Designing an antibody against a putative transcriptional regulator

The target is a putative transcriptional regulator from Nitrososphaerota, or possibly one domain of it: MNRKERRGKLEIYYDVLTAIKNESTNIGVIKPTRLQYGSNLSYDKLTNYLHDLKQKEMVMKNGGIKILERGREFMEEYCNIRKQIKKLGLEFT

The starting antibody Fv, with its heavy and light chains each numbered sequentially: VH: QVQLKQSGPGLVQPSQSLSITCTVSGFTDTNNLIHWVRQSPGKGLEWLGLILLDGLPYYSPAFISRLSISEDNSKSQVFFKMNSLQADDTAIYFCARAVLLGEKYDMVYWGQGTSVTVSS VL: DIVMTQSQKFMSTTVGDRVSITCKASQNANNYLAWYQQKPGQSPKLLIYSISNRHTGVPDRFTGSGSGTDFTLTISNMQSEDLADYFCQQHDGTPTYTFGGGTKLEIK

Nothing here is measured in a lab: every structure and every outcome is a computed prediction.

Does binding rise after two heavy-chain replacements, L to I at position 52 and P to A at position 57?

Result: Yes, predicted binding rises over the starting design. Both positions lie in the CDR-H2 loop. Heavy L52 only grazes the target's Y43, T47 and L50, whereas I52 rests against T47 and makes a backbone hydrogen bond to target H51. Position 57 brushes target P32 as either proline or alanine. Nearby, heavy L56 gains contact with P32, while heavy D54 loses its salt bridge to target K54. Isoleucine branches closer to the backbone than leucine and alanine is less constrained than proline, so the loop may settle differently, though neither replacement can be credited alone. This variant becomes the template, the best design so far and the base for further changes.

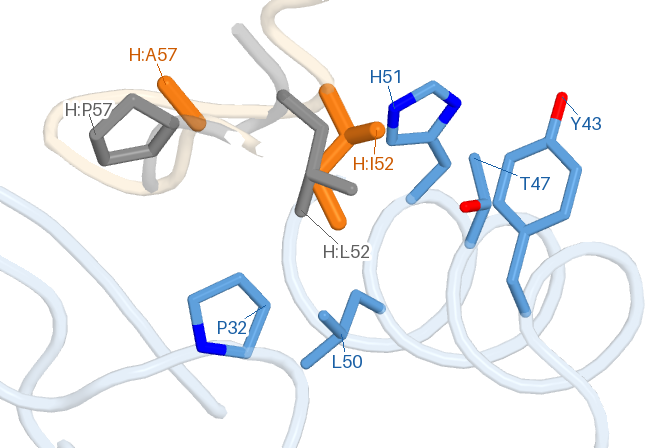
Heavy L to I at position 52 and P to A at position 57 beside target P32, Y43, T47, L50 and H51, with old side chains gray, new ones orange and target residues blue. Throughout, dashed lines are the polar contacts of just the one model drawn; the text follows the consensus of the predictions, so the two can differ.

Where does a variant with L to I at heavy position 53 and D to T at light position 92 stand relative to the template?

Result: Ahead of it in predicted binding. In CDR-H2, heavy L53 lies against target L50, H51 and K54, and I53 keeps only K54 in this model. In CDR-L3, light D92 has no consistent contact, while T92 just reaches target Y43. Its neighbor, light H91, gains a hydrogen bond to target D44. Removing a negative charge near that acidic residue may help, but the two replacements are not tested separately. Both join the template.

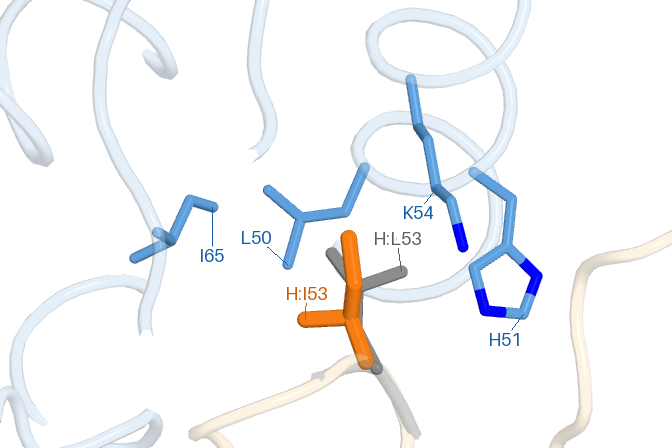
Heavy L to I at position 53, with target L50, H51, K54 and I65.

Is the interaction likely to be reinforced by Y to K at heavy position 58?

Result: No, it is predicted to be severely undermined. Heavy Y58, in CDR-H2, sits against target P32, T33, Q36 and Y43 and forms a hydrogen bond with Q36. With lysine there, the antibody cannot be placed reliably on the target. A flexible, charged side chain is presumably a poor substitute for a broad ring with a hydroxyl at its tip. The template keeps Y58.

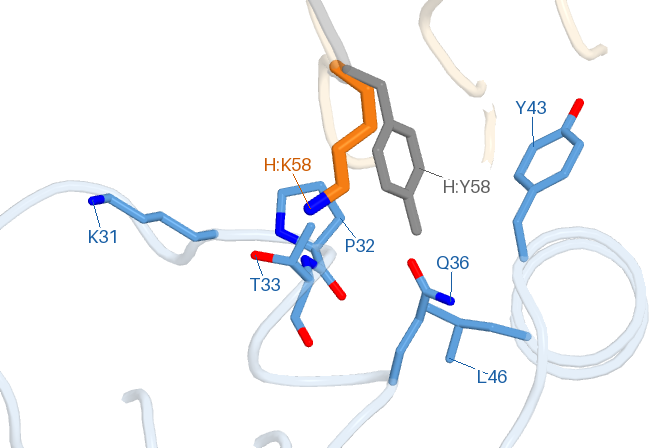
Heavy Y to K at position 58, laid onto the earlier design's pose, with target P32, T33, Q36 and Y43.

What happens to target engagement with N to K at heavy position 31 and Y to N at heavy position 58?

Result: Much weaker engagement is predicted. In the template, heavy N31 of CDR-H1 leans on target H51 and hydrogen bonds to its backbone. The variant has no dependable bound structure, so its contacts are unknown. Asparagine at position 58 can form hydrogen bonds but cannot cover the surface a tyrosine does. That loss could be enough, although the lysine at position 31 may also contribute. Neither replacement is kept.

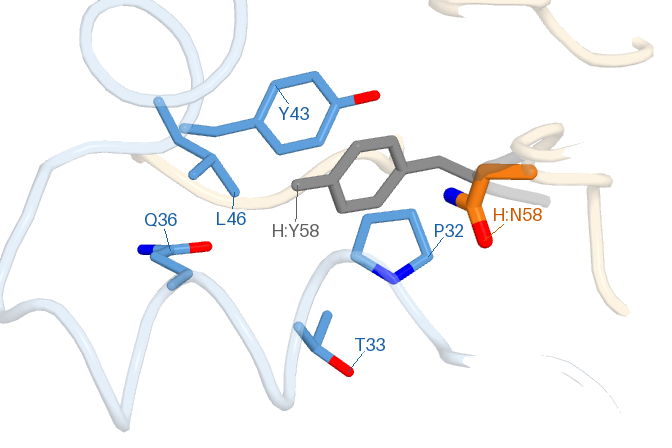
Heavy Y to N at position 58, with target P32, T33, Q36, Y43 and L46.

Does P to L at light position 95 hurt or help binding?

Result: It hurts predicted binding badly. Light P95, in CDR-L3, rests against target Y43, and the leucine variant yields no trustworthy arrangement of the complex. Proline rings often pair well with aromatic rings, and they also restrict the backbone. Since leucine is nonpolar too, the likely loss is proline's shape or its hold on the loop. P95 stays.

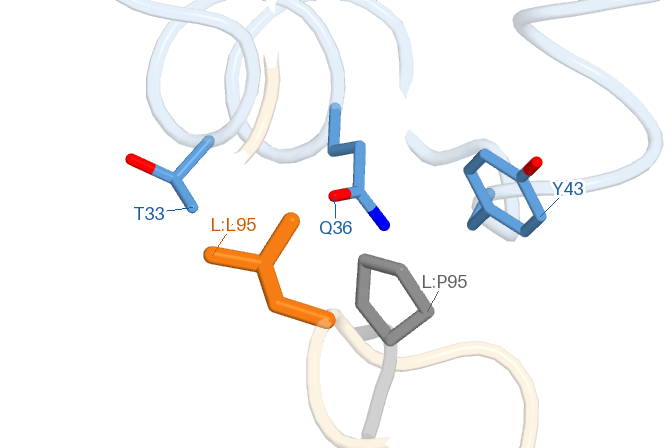
Light P to L at position 95, with target T33, Q36 and Y43.

Does binding rise after Y to R at heavy position 58?

Result: No, predicted binding falls sharply. Arginine has a flat end group and can donate hydrogen bonds, so it shares some of what tyrosine offers to target P32, T33, Q36 and Y43. Even so, the variant's placement is too uncertain to read contacts from. Together with the lysine and asparagine variants, this suggests that the patch needs a large neutral ring as well as a polar group. The template is unchanged.

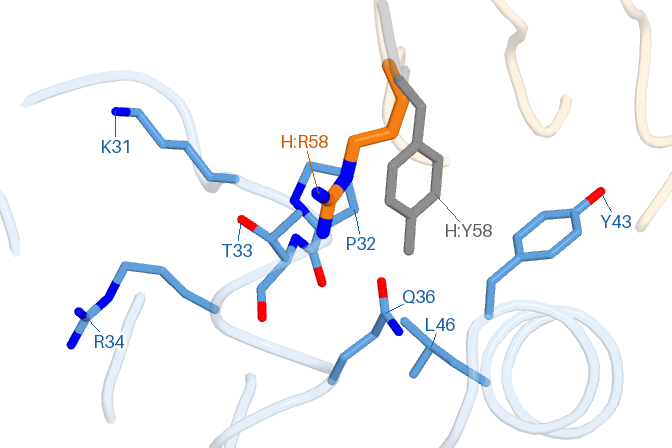
Heavy Y to R at position 58, laid onto the earlier design's pose, with target P32, T33, R34, Q36 and Y43.

How does a variant with N to E at heavy position 31 and K to Y at heavy position 104 compare with the template?

Result: It falls behind in predicted binding. Heavy E31 still touches target H51 and adds a salt bridge to target K54, but gives up asparagine's hydrogen bond to the H51 backbone. In CDR-H3, heavy Y104 stays against target D44 without the salt bridge that lysine makes there. The new charge pair apparently does not repay these losses, though their separate costs are unknown. Both replacements are dropped.

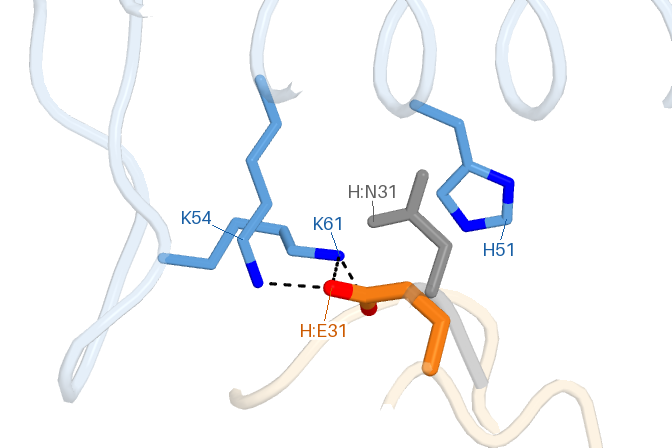
Heavy N to E at position 31, with target H51, K54 and K61.

Is Y to Q at light position 97 likely to reinforce the interaction?

Result: No, it is expected to undermine it. Light Y97, in CDR-L3, both presses against target Y43 and hydrogen bonds to it, while Q97 makes no lasting contact. The hydrogen bonds from light H91 to target D44 and from the light G93 backbone to target Q36 also disappear. The tyrosine may therefore help seat the whole loop, and it remains in the template.

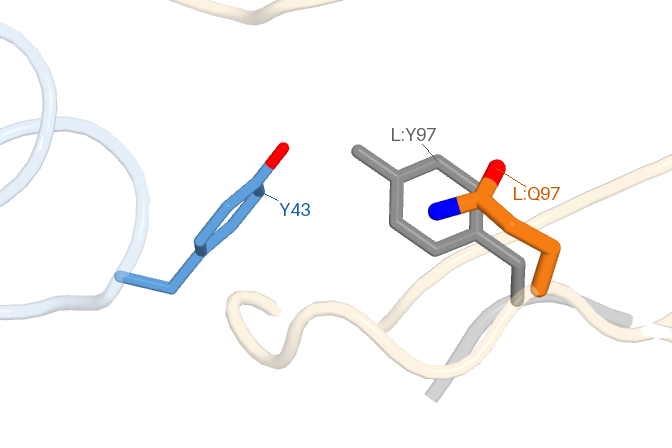
Light Y to Q at position 97, with target Y43.

What is the consequence of D to Y at heavy position 54 for target engagement?

Result: Engagement is predicted to weaken. Heavy D54, in CDR-H2, only skims the target stretch from K61 to I65. With tyrosine, the antibody adopts a different pose, in which Y54 meets target M58, R70, F74 and I81. The bulky ring may be hard to fit in the original arrangement, or may prefer this largely nonpolar patch. Either way, more contact for one residue need not make a better interface. D54 is retained.

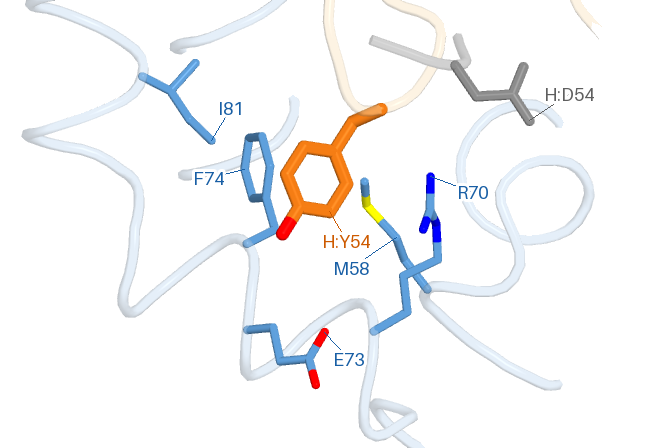
Heavy D to Y at position 54, with the old binder laid onto the new pose beside target M58, R70, E73, F74 and I81.

Does I to P at heavy position 53 hurt or help binding?

Result: It hurts greatly, according to the prediction. Heavy I53 lies against target K54, and no reliable complex emerges with proline in its place. Leucine and isoleucine both support a bound pose here. Proline has less reach, lacks a backbone NH and limits backbone angles, so it may distort this part of CDR-H2. The template keeps I53.

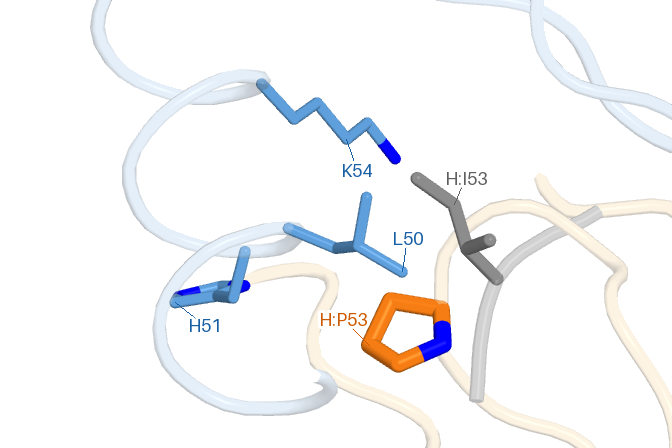
Heavy I to P at position 53, with target L50, H51 and K54.

Does binding rise after L to N at heavy position 33?

Result: Yes, it is predicted to rise. Heavy L33, in CDR-H1, rests on target T47, whereas N33 forms a hydrogen bond with target Y43. Other contacts appear around it: heavy H35 also hydrogen bonds to Y43, the heavy N32 backbone bonds to target H51, and heavy L100 meets target N48. An amide can partner the hydroxyl of Y43 as leucine cannot, which probably makes this spot better suited to a small polar residue. This variant becomes the template.

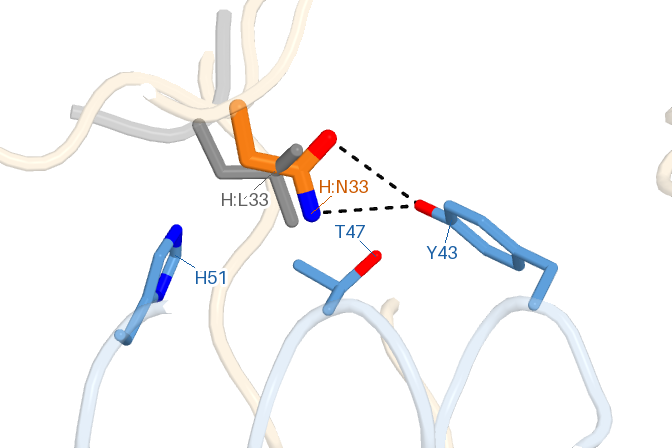
Heavy L to N at position 33, with target Y43, T47 and H51.

Where does a variant with L to F at heavy position 56 and G to P at light position 93 stand against the template?

Result: Behind it in predicted binding. In CDR-H2, heavy F56 keeps leucine's contacts with target I30, P32 and I65 and adds L35. In CDR-L3, light P93 keeps glycine's backbone hydrogen bonds to target Q36 and Y43 and adds contact with S42. Meanwhile, heavy I53 shifts from target K54 to K61. These contacts do not clearly explain the decline or show which replacement causes it. Neither is carried forward.

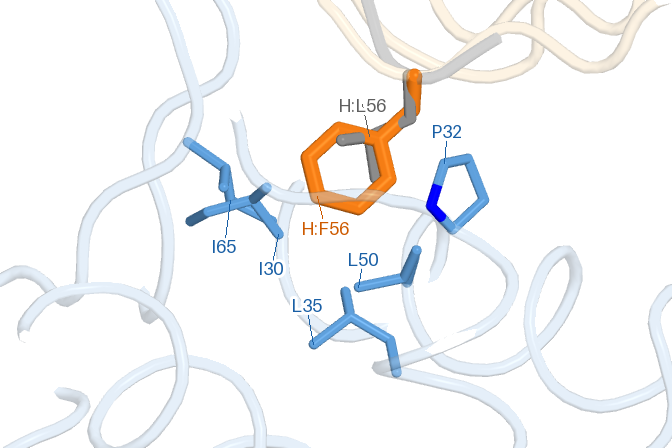
Heavy L to F at position 56, with target I30, P32, L35, L50 and I65.

Is the interaction likely to be reinforced by G to P at heavy position 55?

Result: Yes, it is predicted to be reinforced. Heavy G55, in CDR-H2, has no stable contact, while P55 sets its ring against target V29. Elsewhere, the heavy T30 backbone hydrogen bonds to target K54, heavy N31 bonds to the backbone of target H51, and heavy N33 settles against target T47. Proline supplies nonpolar surface for the valine and may also steady the loop in a useful shape. It joins the template.

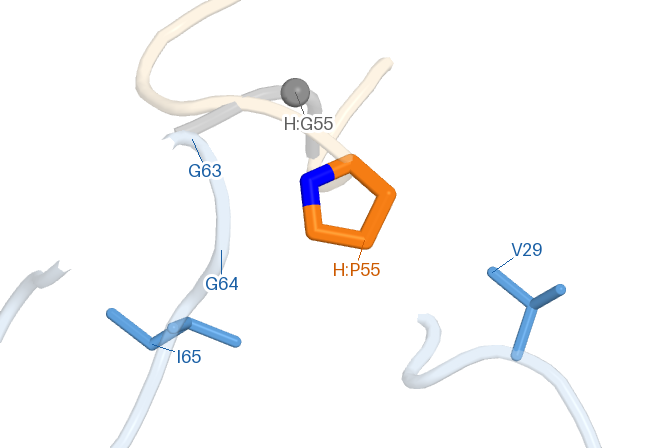
Heavy G to P at position 55, with target V29, G63, G64 and I65.

What do N to L at heavy position 32 and T to R at light position 94 do to target engagement?

Result: Weaker engagement is expected. Heavy N32, in CDR-H1, makes a backbone hydrogen bond to target H51, but L32 has no persistent contact. Its heavy-chain neighbors lose hydrogen bonds too: the T30 backbone to target K54, N31 to the target H51 backbone, and N33 to target Y43. In exchange, heavy N31 bonds to K54 and heavy N33 touches H51. Light position 94, in CDR-L3, only brushes target T33, Q36 and Y43 with either residue. The pattern suggests a disturbed CDR-H1, although a cost from the arginine cannot be excluded. The template stays as it is.

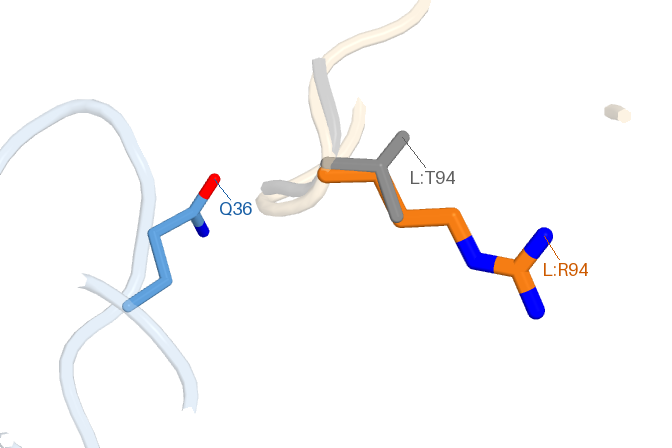
Light T to R at position 94, with target Q36.

Does T to S at heavy position 30 hurt or help binding?

Result: Neither, as predicted binding is about the same. Heavy T30, in CDR-H1, hydrogen bonds to target K54 through both its backbone and its side chain. S30 keeps only the backbone bond, which suggests that the side-chain bond adds little. The template retains T30.

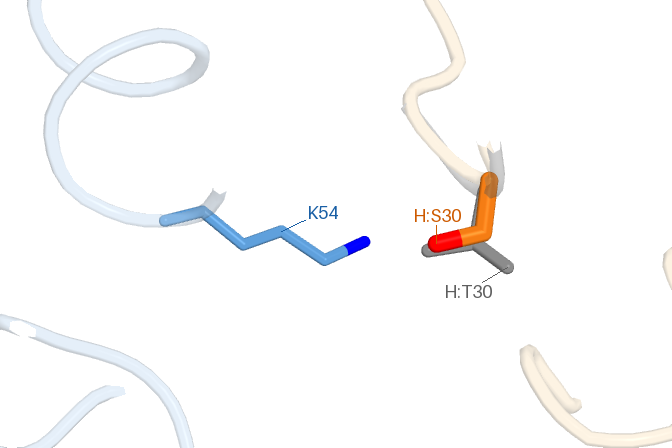
Heavy T to S at position 30, with target K54.

The best design overall is the template formed by G to P at heavy position 55. It also carries heavy L to N at position 33, L to I at positions 52 and 53, and P to A at position 57, along with light D to T at position 92. It is predicted to bind far better than the starting design, and its interface is modelled with confidence.

Its sequence is: VH: QVQLKQSGPGLVQPSQSLSITCTVSGFTDTNNNIHWVRQSPGKGLEWLGLIIIDPLAYYSPAFISRLSISEDNSKSQVFFKMNSLQADDTAIYFCARAVLLGEKYDMVYWGQGTSVTVSS VL: DIVMTQSQKFMSTTVGDRVSITCKASQNANNYLAWYQQKPGQSPKLLIYSISNRHTGVPDRFTGSGSGTDFTLTISNMQSEDLADYFCQQHTGTPTYTFGGGTKLEIK

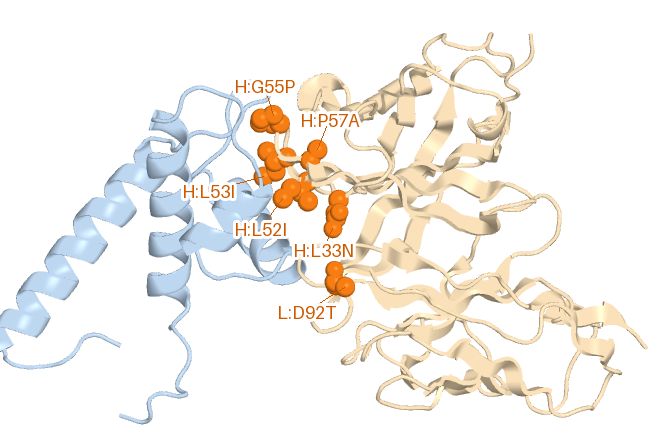
The whole final complex, with the target pale blue, the binder pale orange and the side chains that differ from the start as orange spheres.

The predictions favor a binder that surrounds target Y43 with both close packing and hydrogen-bond partners. Heavy L50, Y58 and Y105 and light H91, P95 and Y97 lie against it, while heavy N33 and H35, light Y97 and the light G93 backbone hydrogen bond to it. Single replacements give the clearest support to tyrosine at heavy 58 and light 97, proline at light 95, and the small polar asparagine at heavy 33. Next door, target D44 takes hydrogen bonds from light H91 and the heavy Y105 backbone.

In CDR-H2, the predictions favor compact nonpolar side chains. In the final model, heavy I52 meets target T47, and heavy I53 meets target L50, H51, K54 and I65. Heavy P55 covers target V29, and heavy L56 covers target I30, P32, L35 and I65. CDR-H1 appears better kept polar, with heavy positions 30 to 32 hydrogen bonding to target H51 and K54, and with either threonine or serine serving at position 30.

The predictions argue against trading the rings around target Y43 for flexible or charged side chains, and against tyrosine at heavy 54 or proline at heavy 53. Proline has to be judged by position, since it is favored just two residues away at heavy 55. An added salt bridge or a larger nonpolar side chain is likewise no guarantee of better predicted binding, especially when the same variant gives up existing contacts.